Target, a profilin from Sordariomycetes: MSLVASGNVDKGAIISAAGDSAWATTSGFTISAPEMKNIADIVNGTQAAIDKAHAEGIHVAGERFVVARIDEGNIYGRQGRSGVVISKSKQAILVGHHNETQQPGNTTKTVEGLKDYLVGQGY

Starting binder, a 117-residue nanobody (VHH): QVQLVESGGGLVQSGDSLRLSCTASGRITGVILRGWYRQAPGKRRELVADIFVPGATNYADSVKGRFTISRDNTKDTVYLQMNSLKPEDTAVYYCNAGNLLYGLEYWGKGTQVTVSS

A model of the two together, with the target as the first chain:
Amino acid sequence: MSLVASGNVDKGAIISAAGDSAWATTSGFTISAPEMKNIADIVNGTQAAIDKAHAEGIHVAGERFVVARIDEGNIYGRQGRSGVVISKSKQAILVGHHNETQQPGNTTKTVEGLKDYLVGQGY
Amino acid sequence: QVQLVESGGGLVQSGDSLRLSCTASGRITGVILRGWYRQAPGKRRELVADIFVPGATNYADSVKGRFTISRDNTKDTVYLQMNSLKPEDTAVYYCNAGNLLYGLEYWGKGTQVTVSS
Repeated sequence: MSLVASGNVDKGAIISAAGDSAWATTSGFTISAPEMKNIADIVNGTQAAIDKAHAEGIHVAGERFVVARIDEGNIYGRQGRSGVVISKSKQAILVGHHNETQQPGNTTKTVEGLKDYLVGQGY
Repeated sequence: QVQLVESGGGLVQSGDSLRLSCTASGRITGVILRGWYRQAPGKRRELVADIFVPGATNYADSVKGRFTISRDNTKDTVYLQMNSLKPEDTAVYYCNAGNLLYGLEYWGKGTQVTVSS
């Protein structure tokens, strides 16, 4: 079970649910401290962050994504034909990016599947 | 190349304690989940306990309250303290380290634990 080995995620990261630490990232996919905090605020339900994300989009690893949807613990963003899927477990936030050759639905299934695996382990 | 080396197995009597150690040789990057599995003869390998990077732990129901997983990051070592051992704990115990980003898994060669009645 993994993000990148699935073939549905070309770049990814695993960060703390509090948004204060990056535990693993693919090369060149550095999510900055302000980006991590904003992502955490959104997935943890901070309404001001959610509103701003809908109004202005979000930044992930220096790139801006338009928010297609935010629901409980998930963010779905788009940048042209590429995009990002973000899903929170109890302990972690999973970030998966897909390029234009990858299907967004498969990326979603992969990221949320790994989140479900962690949740099933109590993480 | 990363190698995981288990130690601390052996033959003990029911009610005894053992402490297993699993030390990583080489650099483990991106590993966020470390754990212990066991396999008894004729049975599938089963999760015993694992530990997540921030320190959260998870245990199989059969060992809760008796086993404790912990880690020492300065030594790249994960421990399994096994108290109140029972004959049904007899198995080969394997340590594992998982990189969930890339799907890399590392396994030790295993250490035998035998609990006599």

The site on profilin takes in the N-terminal stretch from Met1 to Ala5, strand residues Gly12 to Ile14 and Trp23 to Thr25, the adjoining loop at Thr26, and Gln91 and Ala92. It extends over the helix bearing Leu114, Tyr117, Leu118 and Gln121 to the terminal Tyr123. Numbering runs sequentially along each chain, without an antibody scheme.

All structures and binding outcomes here are computed predictions, not measurements. Each round mutates the parent, the best nanobody so far, and is compared with it.

Round 1 is Val53Ser, in CDR2, where the valine rests against the target's Trp23. The predicted effect on binding is neutral, and the parent stays. Serine still touches Trp23, which suggests that this contact does not need a hydrophobic side chain.

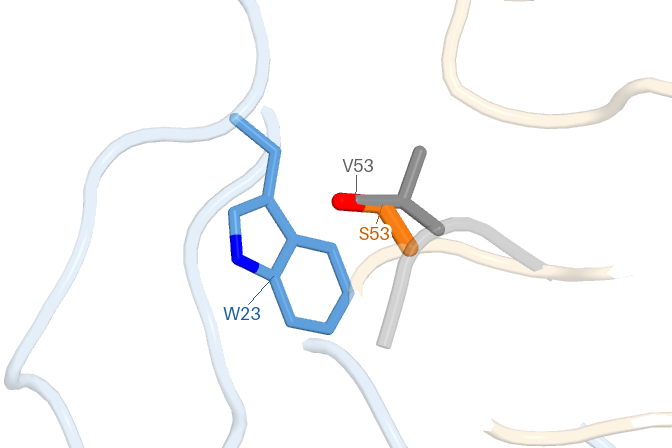
Val53Ser beside the target's Trp23, with the old side chain in gray, the new one in orange and target residues in blue. The close-ups each come from a single predicted structure, whose polar contacts are dashed; the text goes by what most predictions agree on, which may be fewer bonds.

Round 2 is Asp50Tyr. This CDR2 aspartate lies against the target's Tyr123 and hydrogen-bonds to it. With the mutation, the modelled complex is weaker, so it is dropped. The tyrosine touches the target's Gln121 and Tyr123 and bonds to the Gln121 backbone, but the bonds to Tyr123 disappear. The binder's Phe52 also loses profilin's Gln91 and Leu118, and Val53 loses Trp23. The larger ring probably unseats the loop.

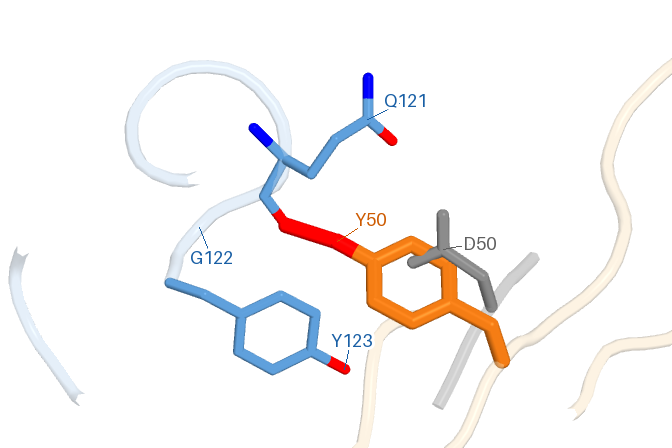
Asp50Tyr with the target's Gln121, Gly122 and Tyr123.

Round 3 is Gly98Arg, at a CDR3 position with no consistent target contact. The variant is predicted to be better able to bind, and it becomes the parent. Arginine hydrogen-bonds to the target's Tyr117. Its long side chain and polar tip apparently reach a partner that glycine cannot.

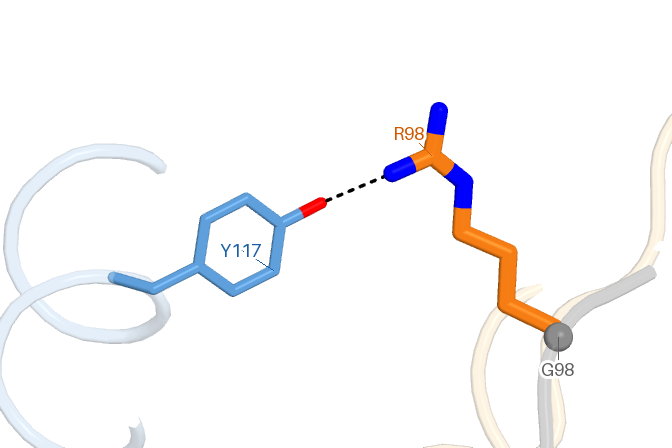
Gly98Arg with the target's Tyr117.

Round 4, Val53Trp, returns to the valine next to the target's Trp23. If it is applied, binding is expected to go down, and the parent is kept. Tryptophan still meets Trp23, and the binder's Asn58 gains a bond to the target's Gln121 backbone. These contacts do not explain the loss, though so large a ring may be hard to accommodate.

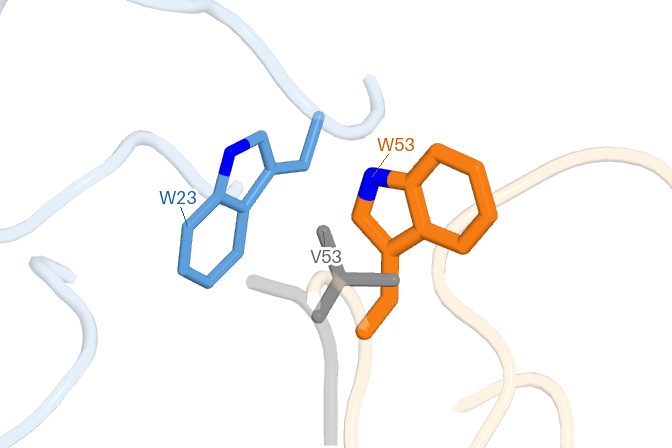
Val53Trp with the target's Trp23.

Round 5 is Pro54Gly, replacing a CDR2 proline that leans on the target's Trp23. Carrying it, the modelled complex appears more stable than the parent, and the mutation is retained. Glycine only grazes Trp23. The binder's Leu100 gains contact with the target's Tyr117, while Ile32 loses profilin's Trp23 and Phe52 loses its Leu118. Removing proline's backbone constraint may let the binder settle more favorably.

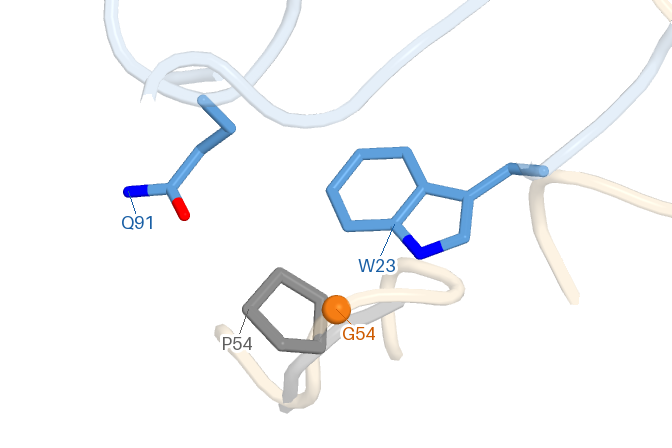
Pro54Gly with the target's Trp23 and Gln91.

Round 6 is Arg98Leu, at the arginine bonded to the target's Tyr117. Relative to the parent, it makes a far poorer binder in the prediction, so arginine stays. No reliable docked arrangement emerges. Leucine's side chain cannot form the hydrogen bond, but neither could the original glycine, so a branched hydrophobic group may itself be a poor fit here.

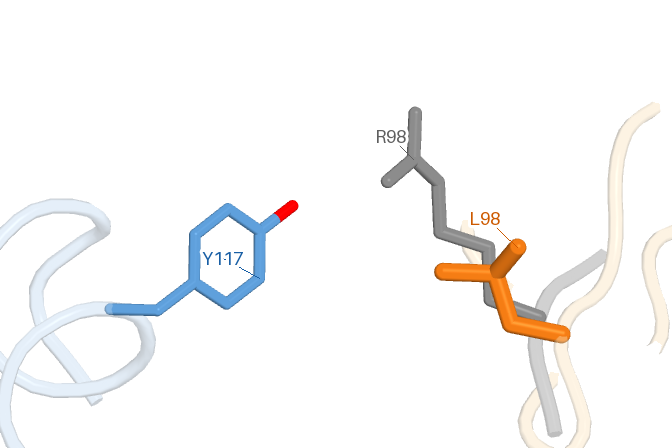
Arg98Leu with the target's Tyr117.

Round 7 is Ile32Val/Val53Ala. Ile32, in CDR1, contacts the target's Ile14, and Val53 contacts its Trp23. The pair's computed effect on binding is neutral, and neither is adopted. Val32 touches both target residues, Ala53 keeps Trp23, and the binder's Phe52 regains the target's Leu118. Slightly smaller side chains seem sufficient to cover this patch.

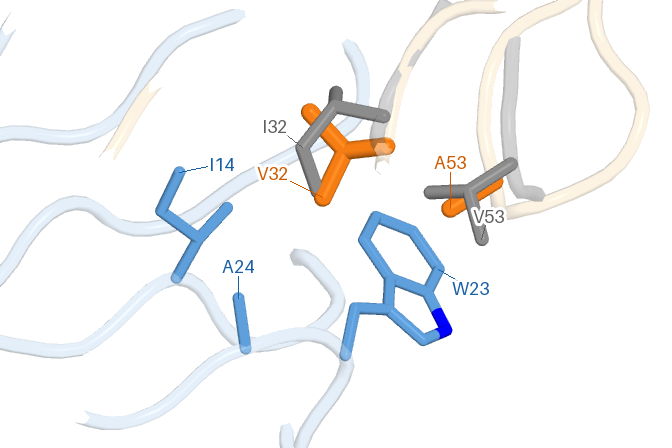
Ile32Val/Val53Ala with the target's Ile14, Trp23 and Ala24.

Round 8 is Asn58Val/Leu101Gln. Asn58, in CDR2, makes a backbone hydrogen bond with the target's Tyr123. Leu101, in CDR3, pairs its backbone with the target's Leu3 and Val4 and nestles among those residues, Gly12 and Ala24 to Thr26. When both are introduced, the predicted complex is far weaker, and the parent stands. The variant has no dependable bound position. A polar amide may suit the largely nonpolar pocket poorly, but the two mutations cannot be separated.

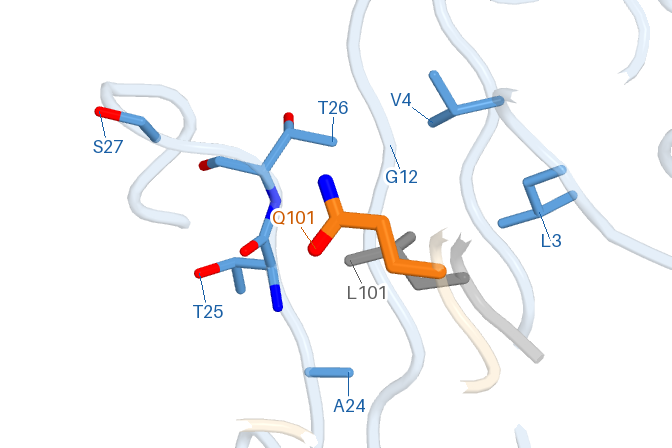
Leu101Gln, with the variant laid onto the parent's pose, among the target's Leu3, Val4, Gly12 and Ala24 to Ser27.

Round 9 is Val53Lys/Leu100Phe. Val53 touches the target's Trp23, while Leu100, in CDR3, bonds backbone to backbone with its Leu3 and contacts its Leu114 and Tyr117. This variant is predicted to bind better and takes over as parent. Lys53 keeps Trp23. Phe100 preserves the leucine's contacts and adds the target's Leu118, which the binder's Phe52 also reaches again. The ring plausibly covers the hydrophobic helix face more fully, although this round alone cannot assign the credit.

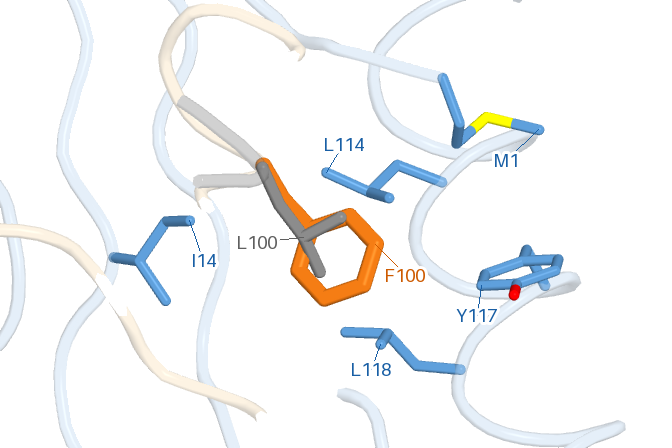
Leu100Phe with the target's Met1, Ile14, Leu114, Tyr117 and Leu118.

Round 10 is Leu101Ile, at the leucine lodged between the target's N-terminal stretch and its strands. Binding is expected to stay flat, and leucine is kept. Isoleucine retains the backbone bonds to the target's Leu3 and Val4. Its side chain holds profilin's Gly12 and Ala24, trading Leu3, Val4, Thr25 and Thr26 for Ala13 and Ile14. The pocket seems to accept either aliphatic shape.

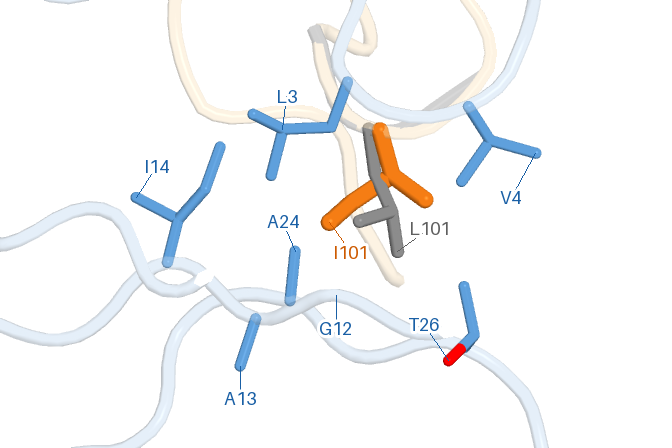
Leu101Ile with the target's Leu3, Val4, Gly12 to Ile14, Ala24 and Thr26.

Round 11 is Phe100Leu/Gly103Tyr. Phe100 lies on the target's helix and bonds to its Leu3, while Gly103, in CDR3, just brushes its Met1 and Ser2. With both mutations, the modelled complex appears far less stable than the parent, and they are discarded. Leu100 touches the target's Leu114 and Leu118 but loses Tyr117 and the Leu3 bond. Tyr103 meets the target's Ser2, and Leu101 gains its Ile14. The backbone pairing seems disturbed, and either mutation could contribute.

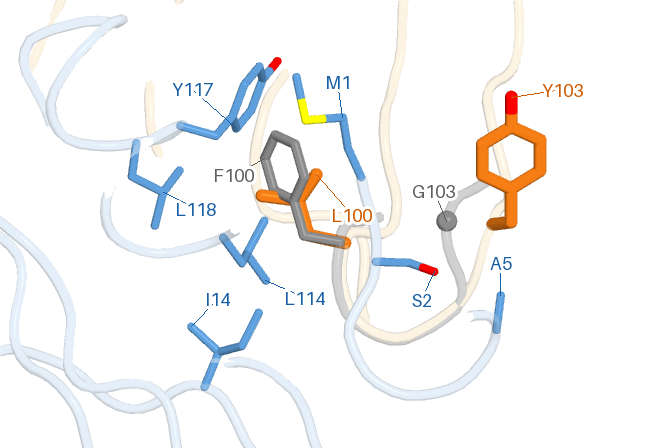
Phe100Leu/Gly103Tyr with the target's Met1, Ser2, Ala5, Ile14, Leu114, Tyr117 and Leu118.

Round 12 is Gly54Ala/Asn58Asp. Gly54 skims the target's Trp23, and Asn58 has its backbone bond with the target's Tyr123. Relative to the parent, the pair gives a much poorer predicted binder and is rejected. The binder cannot be placed with confidence, so there are no contacts to explain the result. Asn58 is also replaced in round 8, which casts suspicion on that position without isolating it.

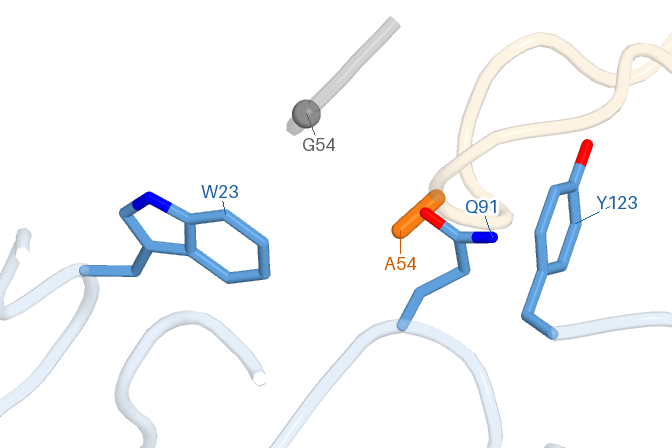
Gly54Ala, with the variant laid onto the parent's pose, near the target's Trp23, Gln91 and Tyr123.

Round 13 is Lys53His, at the lysine lying along the target's Trp23. The predicted effect on binding is neutral, and lysine remains. Histidine keeps the same contact, so neither lysine's length nor its full positive charge appears necessary.

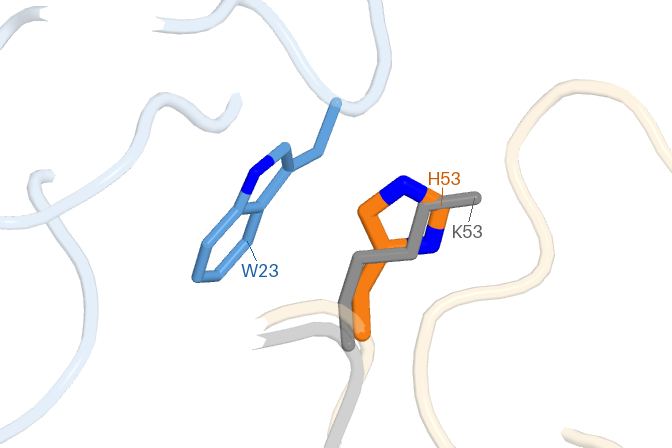
Lys53His with the target's Trp23.

Round 14 is Phe100Leu alone, replacing the ring that spans the target's Leu114, Tyr117 and Leu118. When it is introduced, the computed complex is weaker, so phenylalanine stays. Leucine keeps the backbone bond to the target's Leu3 but loses the helix contacts. This supports crediting Phe100 for the gain in round 9. The loss is smaller than in round 11, suggesting that Tyr103 adds harm there.

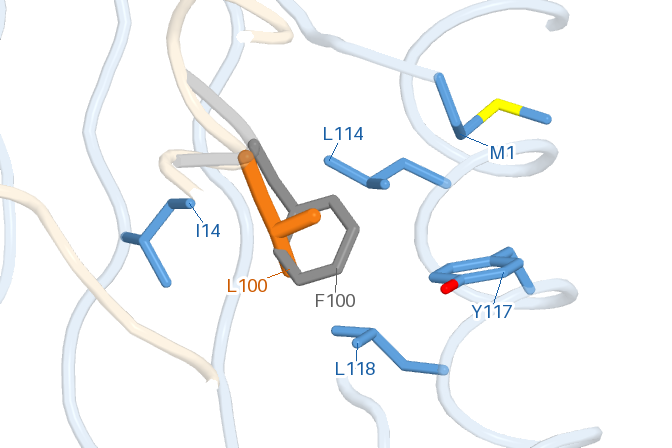
Phe100Leu with the target's Met1, Ile14, Leu114, Tyr117 and Leu118.

Round 15 is Leu33Phe/Phe100Ile. Leu33, in CDR1, touches the target's Tyr123, and Phe100 covers its helix. The variant is predicted to be far less able to bind and is set aside. Phe33 adds the target's Leu118. Ile100 keeps the Leu3 bond and touches profilin's Ile14, Leu114 and Leu118, but not Tyr117. The binder's Asn58 loses its bond with the target's Tyr123. Losing the ring at 100 probably contributes, though Phe33 may share the blame.

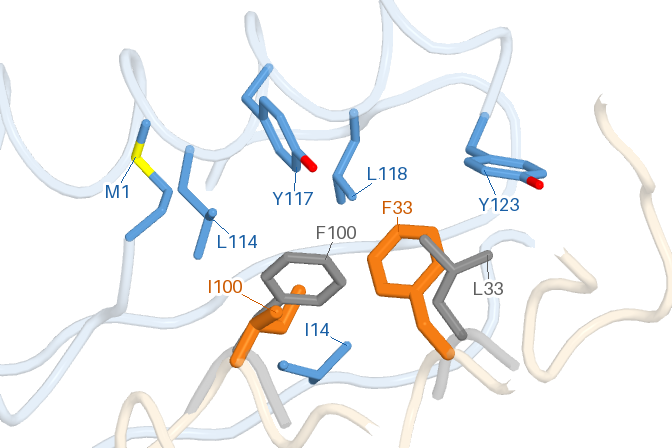
Leu33Phe/Phe100Ile with the target's Met1, Ile14, Leu114, Tyr117, Leu118 and Tyr123.

Round 16 is Leu101Tyr, at the leucine in the pocket by the target's Val4, Gly12 and Ala24. If it is applied, binding is expected to fall sharply, and the parent is unchanged. The binder shifts to a different pose in which Tyr101 has no lasting target contact. A pocket that takes leucine or isoleucine is probably too small for tyrosine.

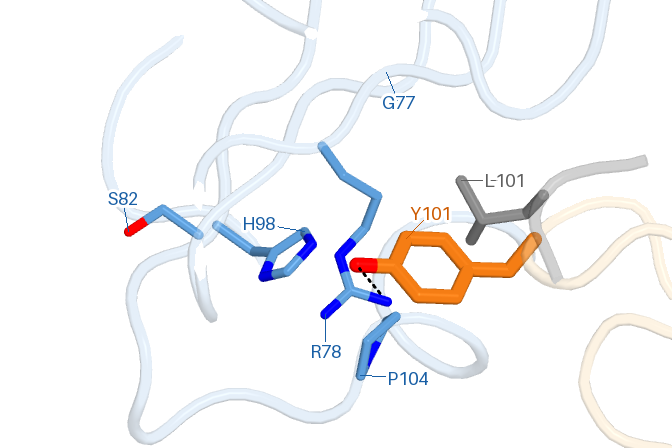
Leu101Tyr, with the old binder laid onto the new pose, and the target's Gly77, Arg78, Ser82, His98 and Pro104.

Round 17 is Gly54Asn, at the glycine that lightly meets the target's Trp23. Carrying it, the modelled complex appears about as stable as the parent, and glycine is kept. Asparagine contacts the target's Trp23 and Gln91 and hydrogen-bonds to Gln91, for no net gain. A side chain is evidently tolerated, which fits the idea that round 5 benefits from removing proline.

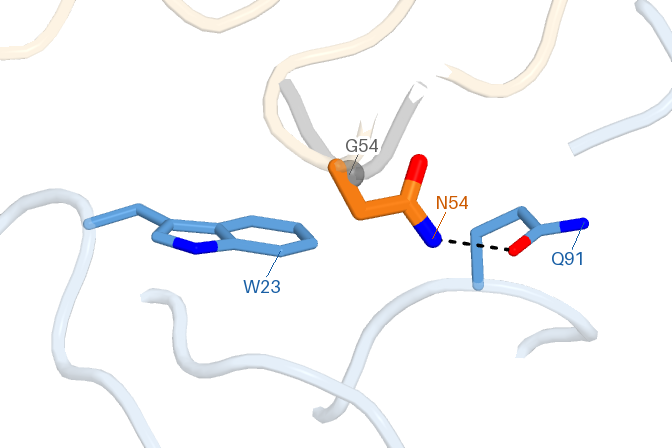
Gly54Asn with the target's Trp23 and Gln91.

Round 18 is Gly103Leu, at the glycine on the fringe of the target's Met1 and Ser2. Relative to the parent, it makes a far poorer predicted binder and is not kept. Leucine touches the target's Met1 and makes a backbone hydrogen bond with its Ser2. However, the binder's Leu101 loses its bond to profilin's Leu3 and its side-chain contact with Val4, while gaining Ile14. As with Tyr103, bulk here seems to pry the loop from the target's N-terminus.

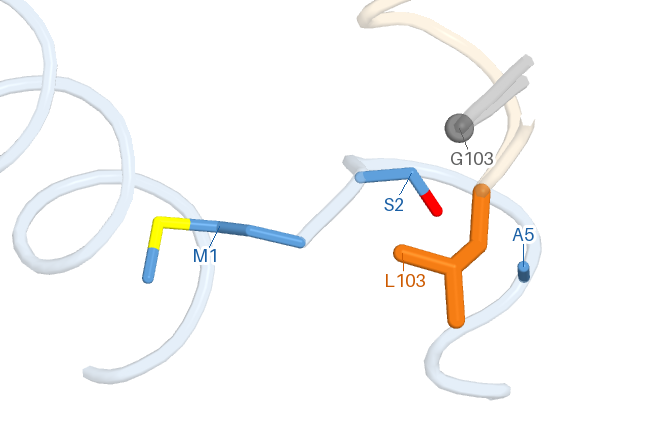
Gly103Leu with the target's Met1, Ser2 and Ala5.

The best design is the round 9 variant, Val53Lys/Pro54Gly/Gly98Arg/Leu100Phe. It is predicted to bind far better than the starting nanobody, with a confidently modelled interface.

Its sequence: QVQLVESGGGLVQSGDSLRLSCTASGRITGVILRGWYRQAPGKRRELVADIFKGGATNYADSVKGRFTISRDNTKDTVYLQMNSLKPEDTAVYYCNARNFLYGLEYWGKGTQVTVSS

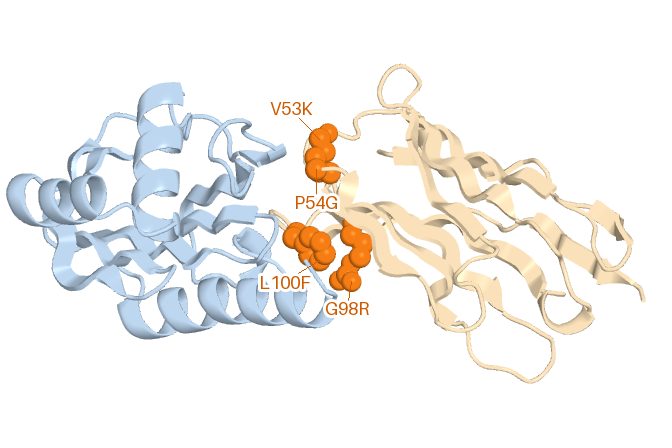
The whole final complex, with the target pale blue, the binder pale orange and side chains that differ from the start as orange spheres.

The predictions favor a CDR3 whose backbone at 100 and 101 pairs with the target's Leu3 and Val4. They favor phenylalanine at 100 over the target's Leu114, Tyr117 and Leu118, leucine or isoleucine at 101 in the neighboring pocket, and arginine at 98 bonding to Tyr117. The binder's Tyr102, never varied, adds contact with profilin's Val4 and Thr26.

In CDR2, the predictions favor keeping Asp50 and, less certainly, Asn58 at the target's Tyr123. The binder's Phe52, also untested, bridges from profilin's Trp23 to that tyrosine. Position 54 does well with glycine or asparagine, and 53 accepts varied small or medium side chains as well as lysine.

They disfavor tyrosine at 50 or 101, tryptophan at 53, proline at 54, leucine at 98, an aliphatic replacement at 100 and bulk in place of Gly103. New contacts tend not to help when they displace the existing hydrogen bonds to the target's Leu3 or Tyr123.